Target, a bacterial DUF2249 domain-containing protein: MTTSFAATVNATEYPPHLKHKVIFETFDGLKAGEAMLLVNDHDPMPLHYQFELERPGIYEWEYIEKGPEWFRIRIGRIDGSSANA

Starting antibody Fv: VH: EVQLQESGPSLVKPSQTLSLTCSVTGDSVSSGGWSWIRKFPGNKLEYMGYITSNGNTFYHPSLKSRISITRDTSKNQYYLQLNSVTTEDTATYYCASISNGVWGAGTTVTVSS VL: DIVLTQSPATLSVTPGDSVSLSCRASQSVDDILHWYQQKSHESPRLLIKYASESLSGIPSRFSGSGSGTDFTLSINSVETEDFGMYFCQQIGGWPLTFGGGTKLEIK

In silico complex, binder last:
Amino acid sequence: MTTSFAATVNATEYPPHLKHKVIFETFDGLKAGEAMLLVNDHDPMPLHYQFELERPGIYEWEYIEKGPEWFRIRIGRIDGSSANA
Amino acid sequence: EVQLQESGPSLVKPSQTLSLTCSVTGDSVSSGGWSWIRKFPGNKLEYMGYITSNGNTFYHPSLKSRISITRDTSKNQYYLQLNSVTTEDTATYYCASISNGVWGAGTTVTVSS
Amino acid sequence: DIVLTQSPATLSVTPGDSVSLSCRASQSVDDILHWYQQKSHESPRLLIKYASESLSGIPSRFSGSGSGTDFTLSINSVETEDFGMYFCQQIGGWPLTFGGGTKLEIK
């Protein structure tokens, strides 16, 4: 029920050319086990693909709210190295 | 190196389900994201969808009602299911690794009665 | 959908020529655009990612440039193994889309 986030980014507050930078810098600042909340006014499917391309195996993607007006996604940081032991 | 190999039928009848398998070697299917792409006669490419390292799936809007992408981590394979095919689904189907940029050789599927 | 328009559709050249292939997007994709090569009877091969980022194993004669809506793939001194199809792909919008391709063929 209660979800704790280390950071929140509302993508609608940024011009398009800054969205990727802000989101990925925020994610890179998370510690393993922490998560950020992404808020957007449409399903950010290209961003999800970019996470698979750029940060494979170290992130989690979970919809907290999936439209129609607002999308809220939990993007969690995991320690990819522990999965190989 | 990561290698991908498509397998499945080369001929499917209209209204049936097209089922393809991608066998992955050199990487775990659970550690990255995996795509299905098709190339129509005339060299037009369409990105059909993908499955993420977390098991989430995302599909081209025009296919959303009839496509399914799944995986089996124990076999290190992932799959395409395309329901209710028509002759317009005739294409070469490729599986691909998102993070590695590596594609399979492709498998040509003809939809014909 | 973001439409990628590649030009020319066919480019006929002699080995040793230098060429440029164009990809234009119907709306900005920033620099989130990839270039692929597909030779006859082969799978596509990623040449350039993020408009201009070089990849290990790709000859240095291939380079990319552009941002926003206008992108160029350049091949310096075309070699005989370079003939084939070239596609751009955008990853800035959903659904992901490809250009229609440019066929590079021997003159």

The site centres on a helical stretch of the target from Met45 to Glu54, flanked by a strand carrying Tyr59 to Tyr63 and another helix carrying His17 and His20. Antibody residues are labelled heavy or light and numbered sequentially along each chain, not by an antibody numbering scheme. Every structure and every verdict on binding here comes from computation, not experiment.

## Mutant 1: heavy 54 and light 92

Heavy Asn54 to Gln is paired with light Gly92 to Asp. The asparagine, in CDR-H2, hydrogen-bonds to the backbone of target Tyr59, while the glycine, in CDR-L3, grazes target Pro46 and Gln50.

Predicted binding is stronger, and both mutations are kept. Heavy Gln54 lies against target Glu60 and bonds to the backbone of Trp61, while light Asp92 remains peripheral. Glutamine's longer reach may help, though the two effects cannot be separated.

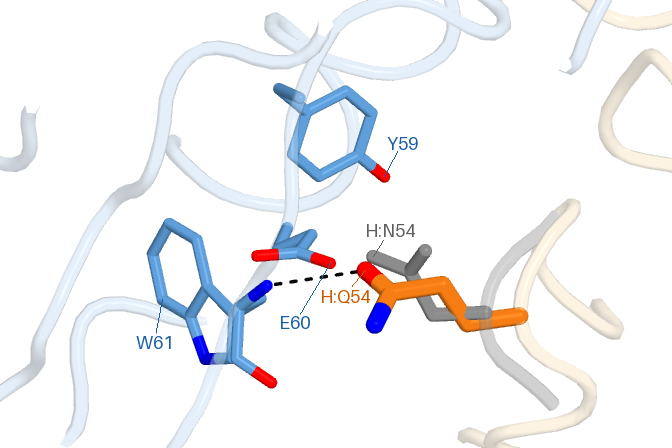
Heavy Asn54 to Gln beside target Tyr59, Glu60 and Trp61, with the old side chain gray, the new one orange and target residues blue. Each close-up shows one of several predicted models, with close polar atoms joined by dashes; the description keeps to bonds found in a majority of the models.

## Mutant 2: light 30

Light Asp30 to Gly removes a CDR-L1 side chain that rests on target His17.

The mutation is predicted to be neutral and is not kept. Glycine makes no lasting contact, suggesting that this edge of the site contributes little.

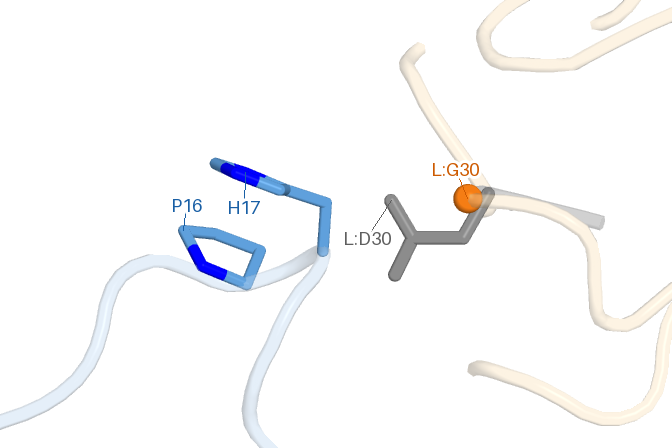
Light Asp30 to Gly near target Pro16 and His17.

## Mutant 3: heavy 52

Heavy Thr52 to Ser trims a methyl group from a residue lying against target His48.

The modelled interface improves greatly, making this the best design so far. Serine hydrogen-bonds to target His48 and touches both it and Glu52. Heavy Gln54 gains contact with target Tyr59 and Trp61, and heavy Asn56 with His48. The smaller residue probably lets the whole loop settle closer.

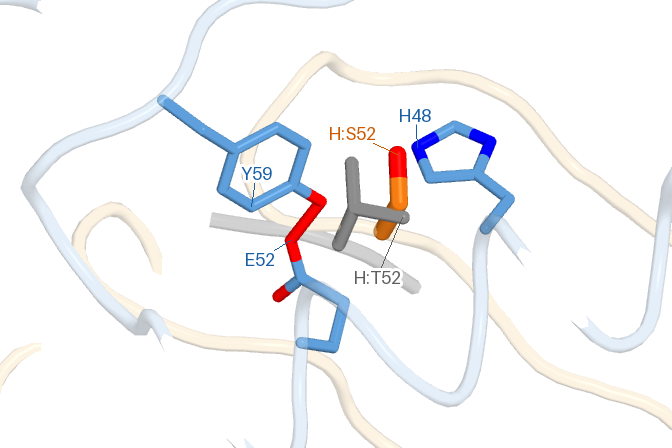
Heavy Thr52 to Ser with target His48, Glu52 and Tyr59.

## Mutant 4: light 94

Light Trp94 to Phe shrinks the CDR-L3 ring that covers target Met45 and Pro46.

Predicted affinity is lower, so tryptophan stays. Phenylalanine reaches the same residues but presumably covers less of their nonpolar surface.

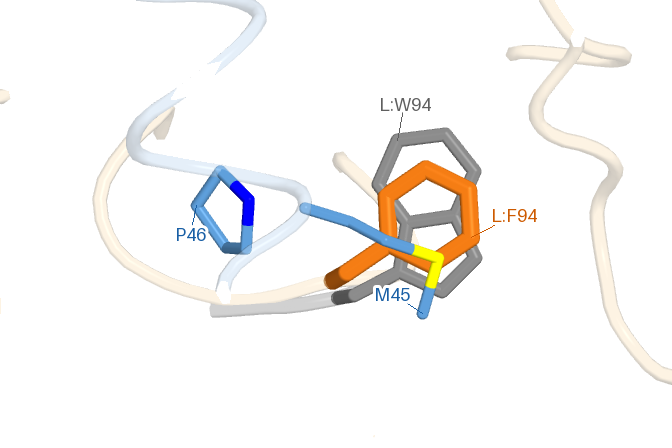
Light Trp94 to Phe against target Met45 and Pro46.

## Mutant 5: heavy 56 and 99

Heavy Asn56 to Arg comes with heavy Ser99 to Tyr. The asparagine touches target His48, and the serine, in CDR-H3, touches target Pro56.

The modelled interaction gets much weaker, and both are discarded. The antibody shifts position: heavy Arg56 meets target Tyr14 and Val22 and forms a salt bridge with Glu25, but sits near the like-charged Lys21. Heavy Tyr99 lands on target Glu13, and hydrogen bonds to target Met45 and His48 vanish. One or both larger side chains may not fit the original arrangement.

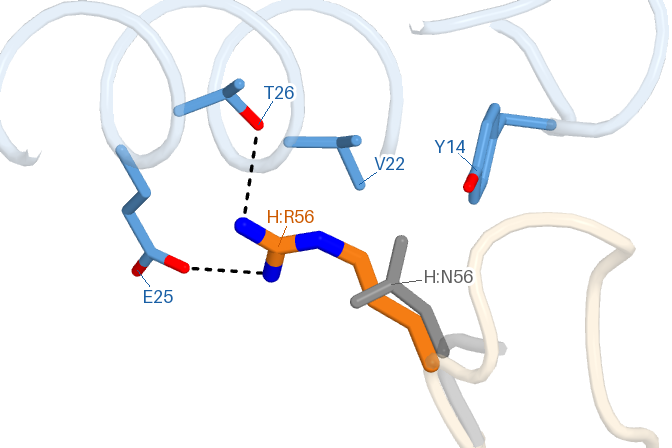
Heavy Asn56 to Arg with target Tyr14, Val22, Glu25 and Thr26, the earlier antibody overlaid on the mutant's pose.

## Mutant 6: heavy 50 and light 93

Here the mutations are heavy Tyr50 to Trp and light Gly93 to Thr. The tyrosine rests on target Tyr49 and hydrogen-bonds to the backbone of Met45 and Tyr49; the glycine only brushes target Pro46.

Together they are predicted to be deleterious, and neither is kept. Heavy Trp50 contacts target His48, Tyr49 and Glu52 without those bonds, while heavy Ser52 loses its hold on target His48 and Glu52. The wider ring may crowd out the serine, although light Thr93, still marginal, could share the blame.

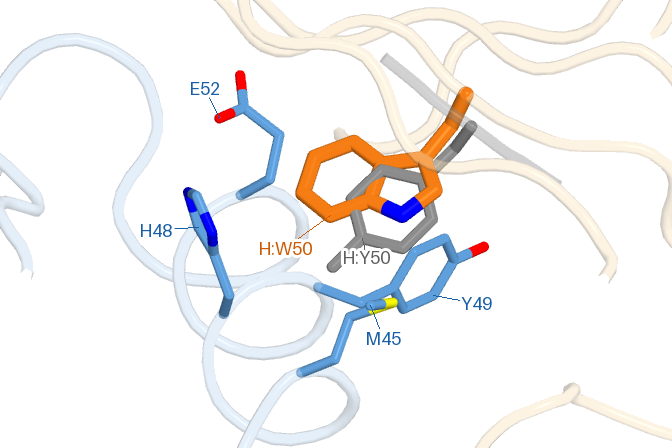
Heavy Tyr50 to Trp among target Met45, His48, Tyr49 and Glu52.

## Mutant 7: heavy 33

Heavy Gly33 to Arg adds a long, positive side chain where the CDR-H1 backbone hydrogen-bonds to target Glu52.

Predicted binding is far weaker, and glycine is retained. The mutant cannot be placed reliably on the target, so its contacts are unknown. Despite the nearby negative charge, there is probably no room for arginine.

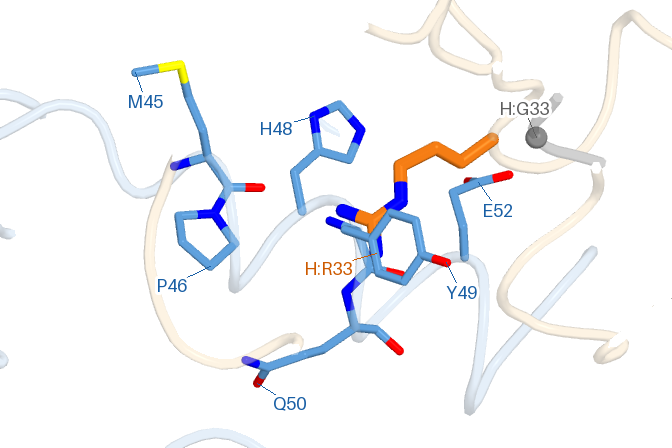
Heavy Gly33 to Arg, overlaid on the earlier design's pose, with target Met45, Pro46, His48, Tyr49, Gln50 and Glu52.

## Mutant 8: light 94

Light Trp94 to Tyr tries another aromatic over target Met45 and Pro46.

The modelled interface deteriorates sharply, and the mutation is dropped. Tyrosine keeps both contacts, and light Asp30 gains a bond to the backbone of target His17. However, heavy Ser52 loses its bond to target His48, and heavy Gln54 its contact with Tyr59. Like phenylalanine, tyrosine offers a smaller ring, and its hydroxyl may suit this nonpolar patch poorly.

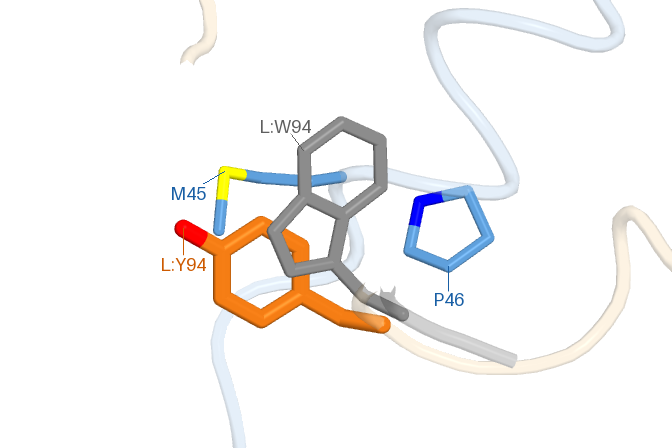
Light Trp94 to Tyr against target Met45 and Pro46.

## Mutant 9: heavy 58

Heavy Phe58 to Tyr adds a hydroxyl to a CDR-H2 ring resting on target Met45 and His48.

Predicted affinity is higher, and this becomes the best design so far. The ring keeps its contacts while the hydroxyl bonds to target His48 and Tyr63; heavy Gln54 also reaches His48. The likely benefit is gaining polar partners without sacrificing packing.

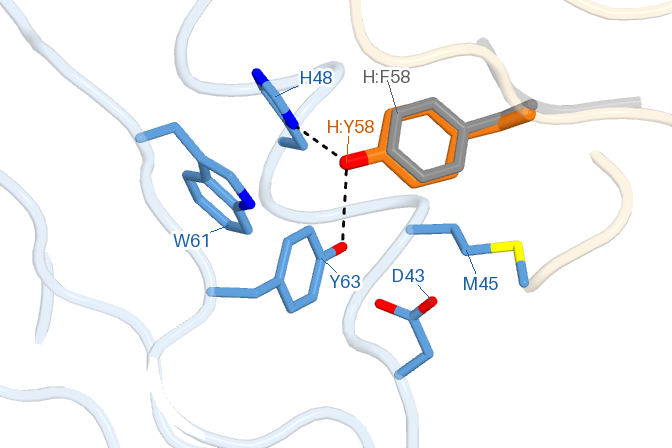
Heavy Phe58 to Tyr with target Asp43, Met45, His48, Trp61 and Tyr63.

## Mutant 10: heavy 58 and light 93

Heavy Tyr58 to Phe removes the hydroxyl bonded to target His48 and Tyr63, while light Gly93 to Thr adds a side chain at the fringe of target Pro46.

The modelled interaction gets weaker, so neither is adopted. Phenylalanine still packs but cannot make the hydrogen bonds, and threonine adds no real contact. Given mutant 9, the missing hydroxyl is the likely cause.

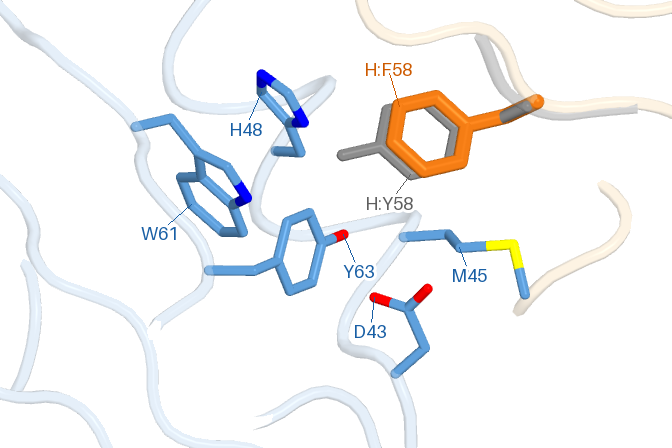
Heavy Tyr58 to Phe with target Asp43, Met45, His48, Trp61 and Tyr63.

## Mutant 11: heavy 58 and light 34

Heavy Tyr58 to Phe, removing the same bonds, now accompanies light His34 to Asn, a CDR-L1 position that skims target Leu53.

Predicted binding is essentially unchanged, and the best design so far stands. Light Asn34 hardly meets the target, but light Tyr50 gains contact with target His20, and light Ile91 with target Gln50. These indirect gains may offset the lost hydroxyl.

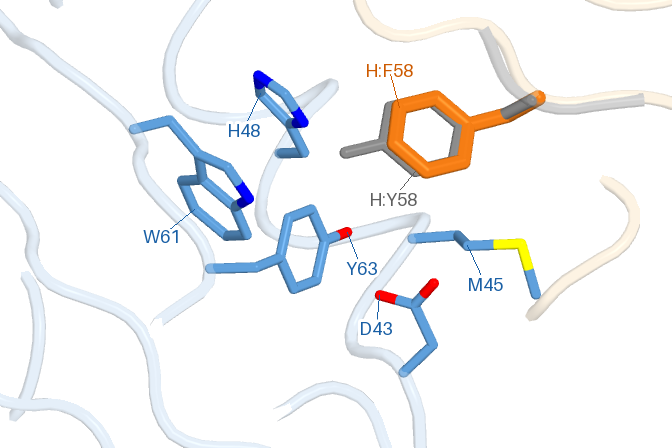
Heavy Tyr58 to Phe near target Asp43, Met45, His48, Trp61 and Tyr63.

## Mutant 12: heavy 54 and light 32

Heavy Gln54 to Asp is combined with light Ile32 to Lys. The glutamine touches target His48 and Tyr59 through Trp61, bonding to that strand's backbone. The isoleucine rests on target Gln50.

The pair is predicted to be neutral and is set aside. Heavy Asp54 touches only target Trp61, whereas light Lys32 spans target His20 and Gln50, and heavy Asn56 picks up target Tyr63. Losses and gains may cancel.

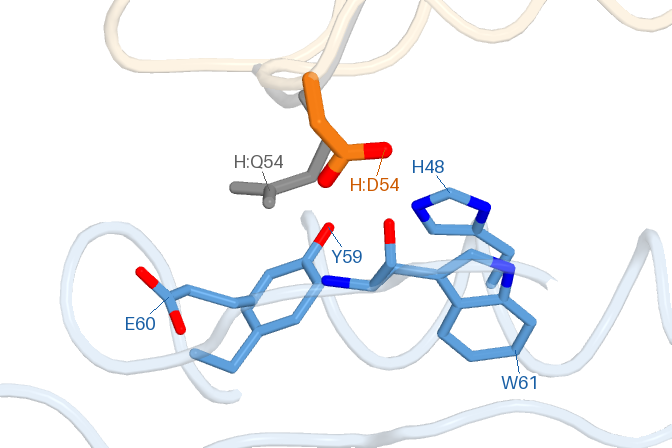
Heavy Gln54 to Asp beside target His48, Tyr59, Glu60 and Trp61.

## Mutant 13: heavy 50 and 53

Heavy Tyr50 to Phe removes the hydroxyl that bonds to the backbone of target Met45 and Tyr49. Heavy Ser53 to Tyr replaces a residue that binds target Glu52 through both backbone and side chain.

The modelled interface improves, and both are carried forward. Heavy Phe50 packs against target His48 and Tyr49. Heavy Tyr53 keeps the backbone bond to target Glu52, lies against it and Tyr59, and bonds to the Tyr59 backbone. Heavy Gln54 gives up its own bond there, and both it and heavy Ser52 shed some packing. The added aromatic surface plausibly outweighs these losses, but neither mutation is tested alone.

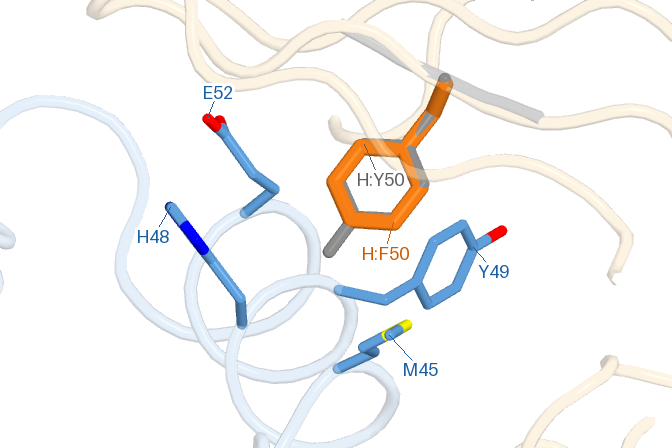
Heavy Tyr50 to Phe among target Met45, His48, Tyr49 and Glu52.

## Mutant 14: heavy 58

Heavy Tyr58 to Trp enlarges the ring that packs against target Met45 and His48 and bonds to His48 and Tyr63.

Predicted affinity is much lower, so tyrosine remains. Tryptophan touches all three but bonds only to target His48, and heavy Gln54 loses its packing on target Trp61. Bulk may disturb the loop, though these modest changes do not fully account for so large a drop.

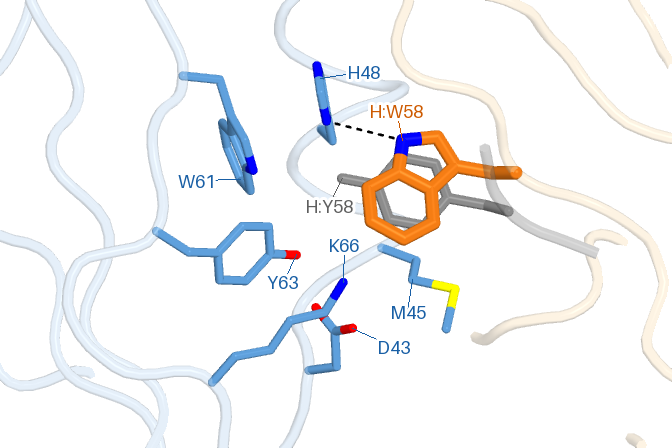
Heavy Tyr58 to Trp with target Asp43, Met45, His48, Trp61, Tyr63 and Lys66.

## Mutant 15: heavy 52

Heavy Ser52 to Val puts a branched, nonpolar side chain where serine touches target His48.

This is predicted to be strongly deleterious and is rejected. Valine contacts target His48 and Glu52, but its neighbours suffer: heavy Phe50 leaves target His48, heavy Tyr53 loses its backbone bond to target Glu52, and heavy Gln54 leaves target Glu60. Threonine is also branched and also trails serine, which suggests that space is tight.

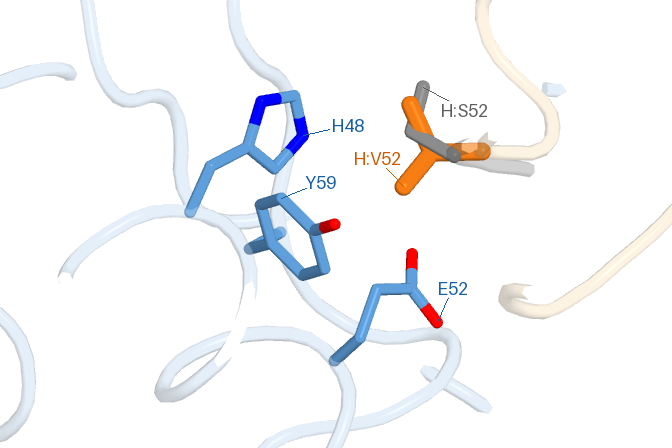
Heavy Ser52 to Val with target His48, Glu52 and Tyr59.

## Mutant 16: heavy 35 and light 50

Heavy Ser35 to Tyr is paired with light Tyr50 to Asn. The serine grazes target Tyr49; the tyrosine, in CDR-L2, covers target Leu53 and Glu54 and hydrogen-bonds to the latter.

Predicted binding is weaker, and neither is kept. Heavy Tyr35 packs against target Tyr49, while light Asn50 retains the bond but loses the packing. Light Lys49 now touches target Leu53, and light Glu53 comes close to target Glu54. Lost aromatic cover and charge repulsion could both contribute, as could the bulk of heavy Tyr35.

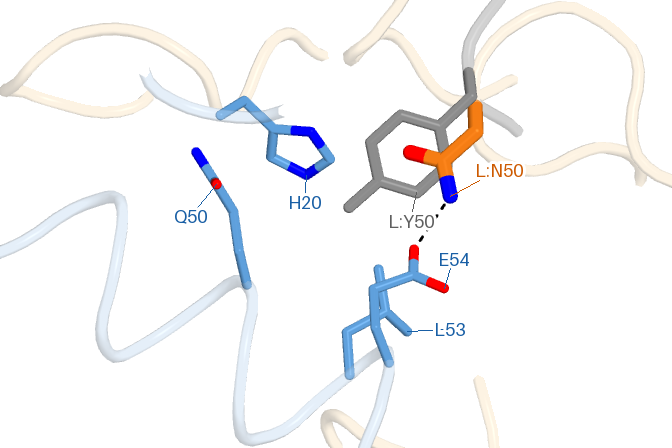
Light Tyr50 to Asn near target His20, Gln50, Leu53 and Glu54.

## The resulting design

The best design overall is mutant 13: VH: EVQLQESGPSLVKPSQTLSLTCSVTGDSVSSGGWSWIRKFPGNKLEYMGFISYQGNTYYHPSLKSRISITRDTSKNQYYLQLNSVTTEDTATYYCASISNGVWGAGTTVTVSS VL: DIVLTQSPATLSVTPGDSVSLSCRASQSVDDILHWYQQKSHESPRLLIKYASESLSGIPSRFSGSGSGTDFTLSINSVETEDFGMYFCQQIDGWPLTFGGGTKLEIK

It carries heavy Phe50, Ser52, Tyr53, Gln54 and Tyr58, plus light Asp92. Its interface is confidently modelled, and its predicted binding is much stronger than that of the starting antibody.

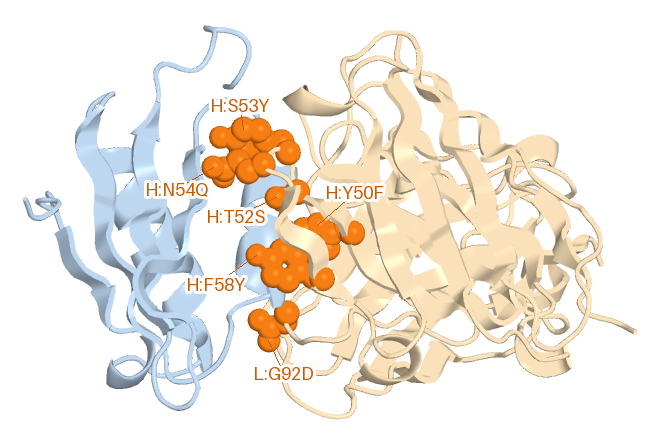
The final complex, with the target pale blue, the antibody pale orange and side chains that differ from the start as orange spheres.

## What this target wants

The predictions favor a close fit around the target's central helix. Target Tyr49 is surrounded by aromatic and aliphatic side chains from heavy Tyr47, Phe50 and Ile98 and light Ile91 and Leu96. Target Glu52 takes backbone hydrogen bonds from heavy Gly33 and Tyr53, and target His48 is best met by a small serine at heavy 52 and a tyrosine at heavy 58 that also bonds to target Tyr63.

Around this core, the models prefer tryptophan at light 94 over target Met45 and Pro46. The best design also keeps light Tyr50 over target Leu53 and Glu54, and uses heavy Tyr53 and Gln54 to bond to the target strand's backbone, although these three are only ever changed in pairs with other mutations.

The predictions argue against arginine at heavy 33, branching at heavy 52, tryptophan at heavy 58 and smaller rings at light 94. Tryptophan at heavy 50 and joint enlargement of heavy 56 and 99 are also suspect. Here a new contact seems worthwhile mainly when it leaves the surrounding fit intact.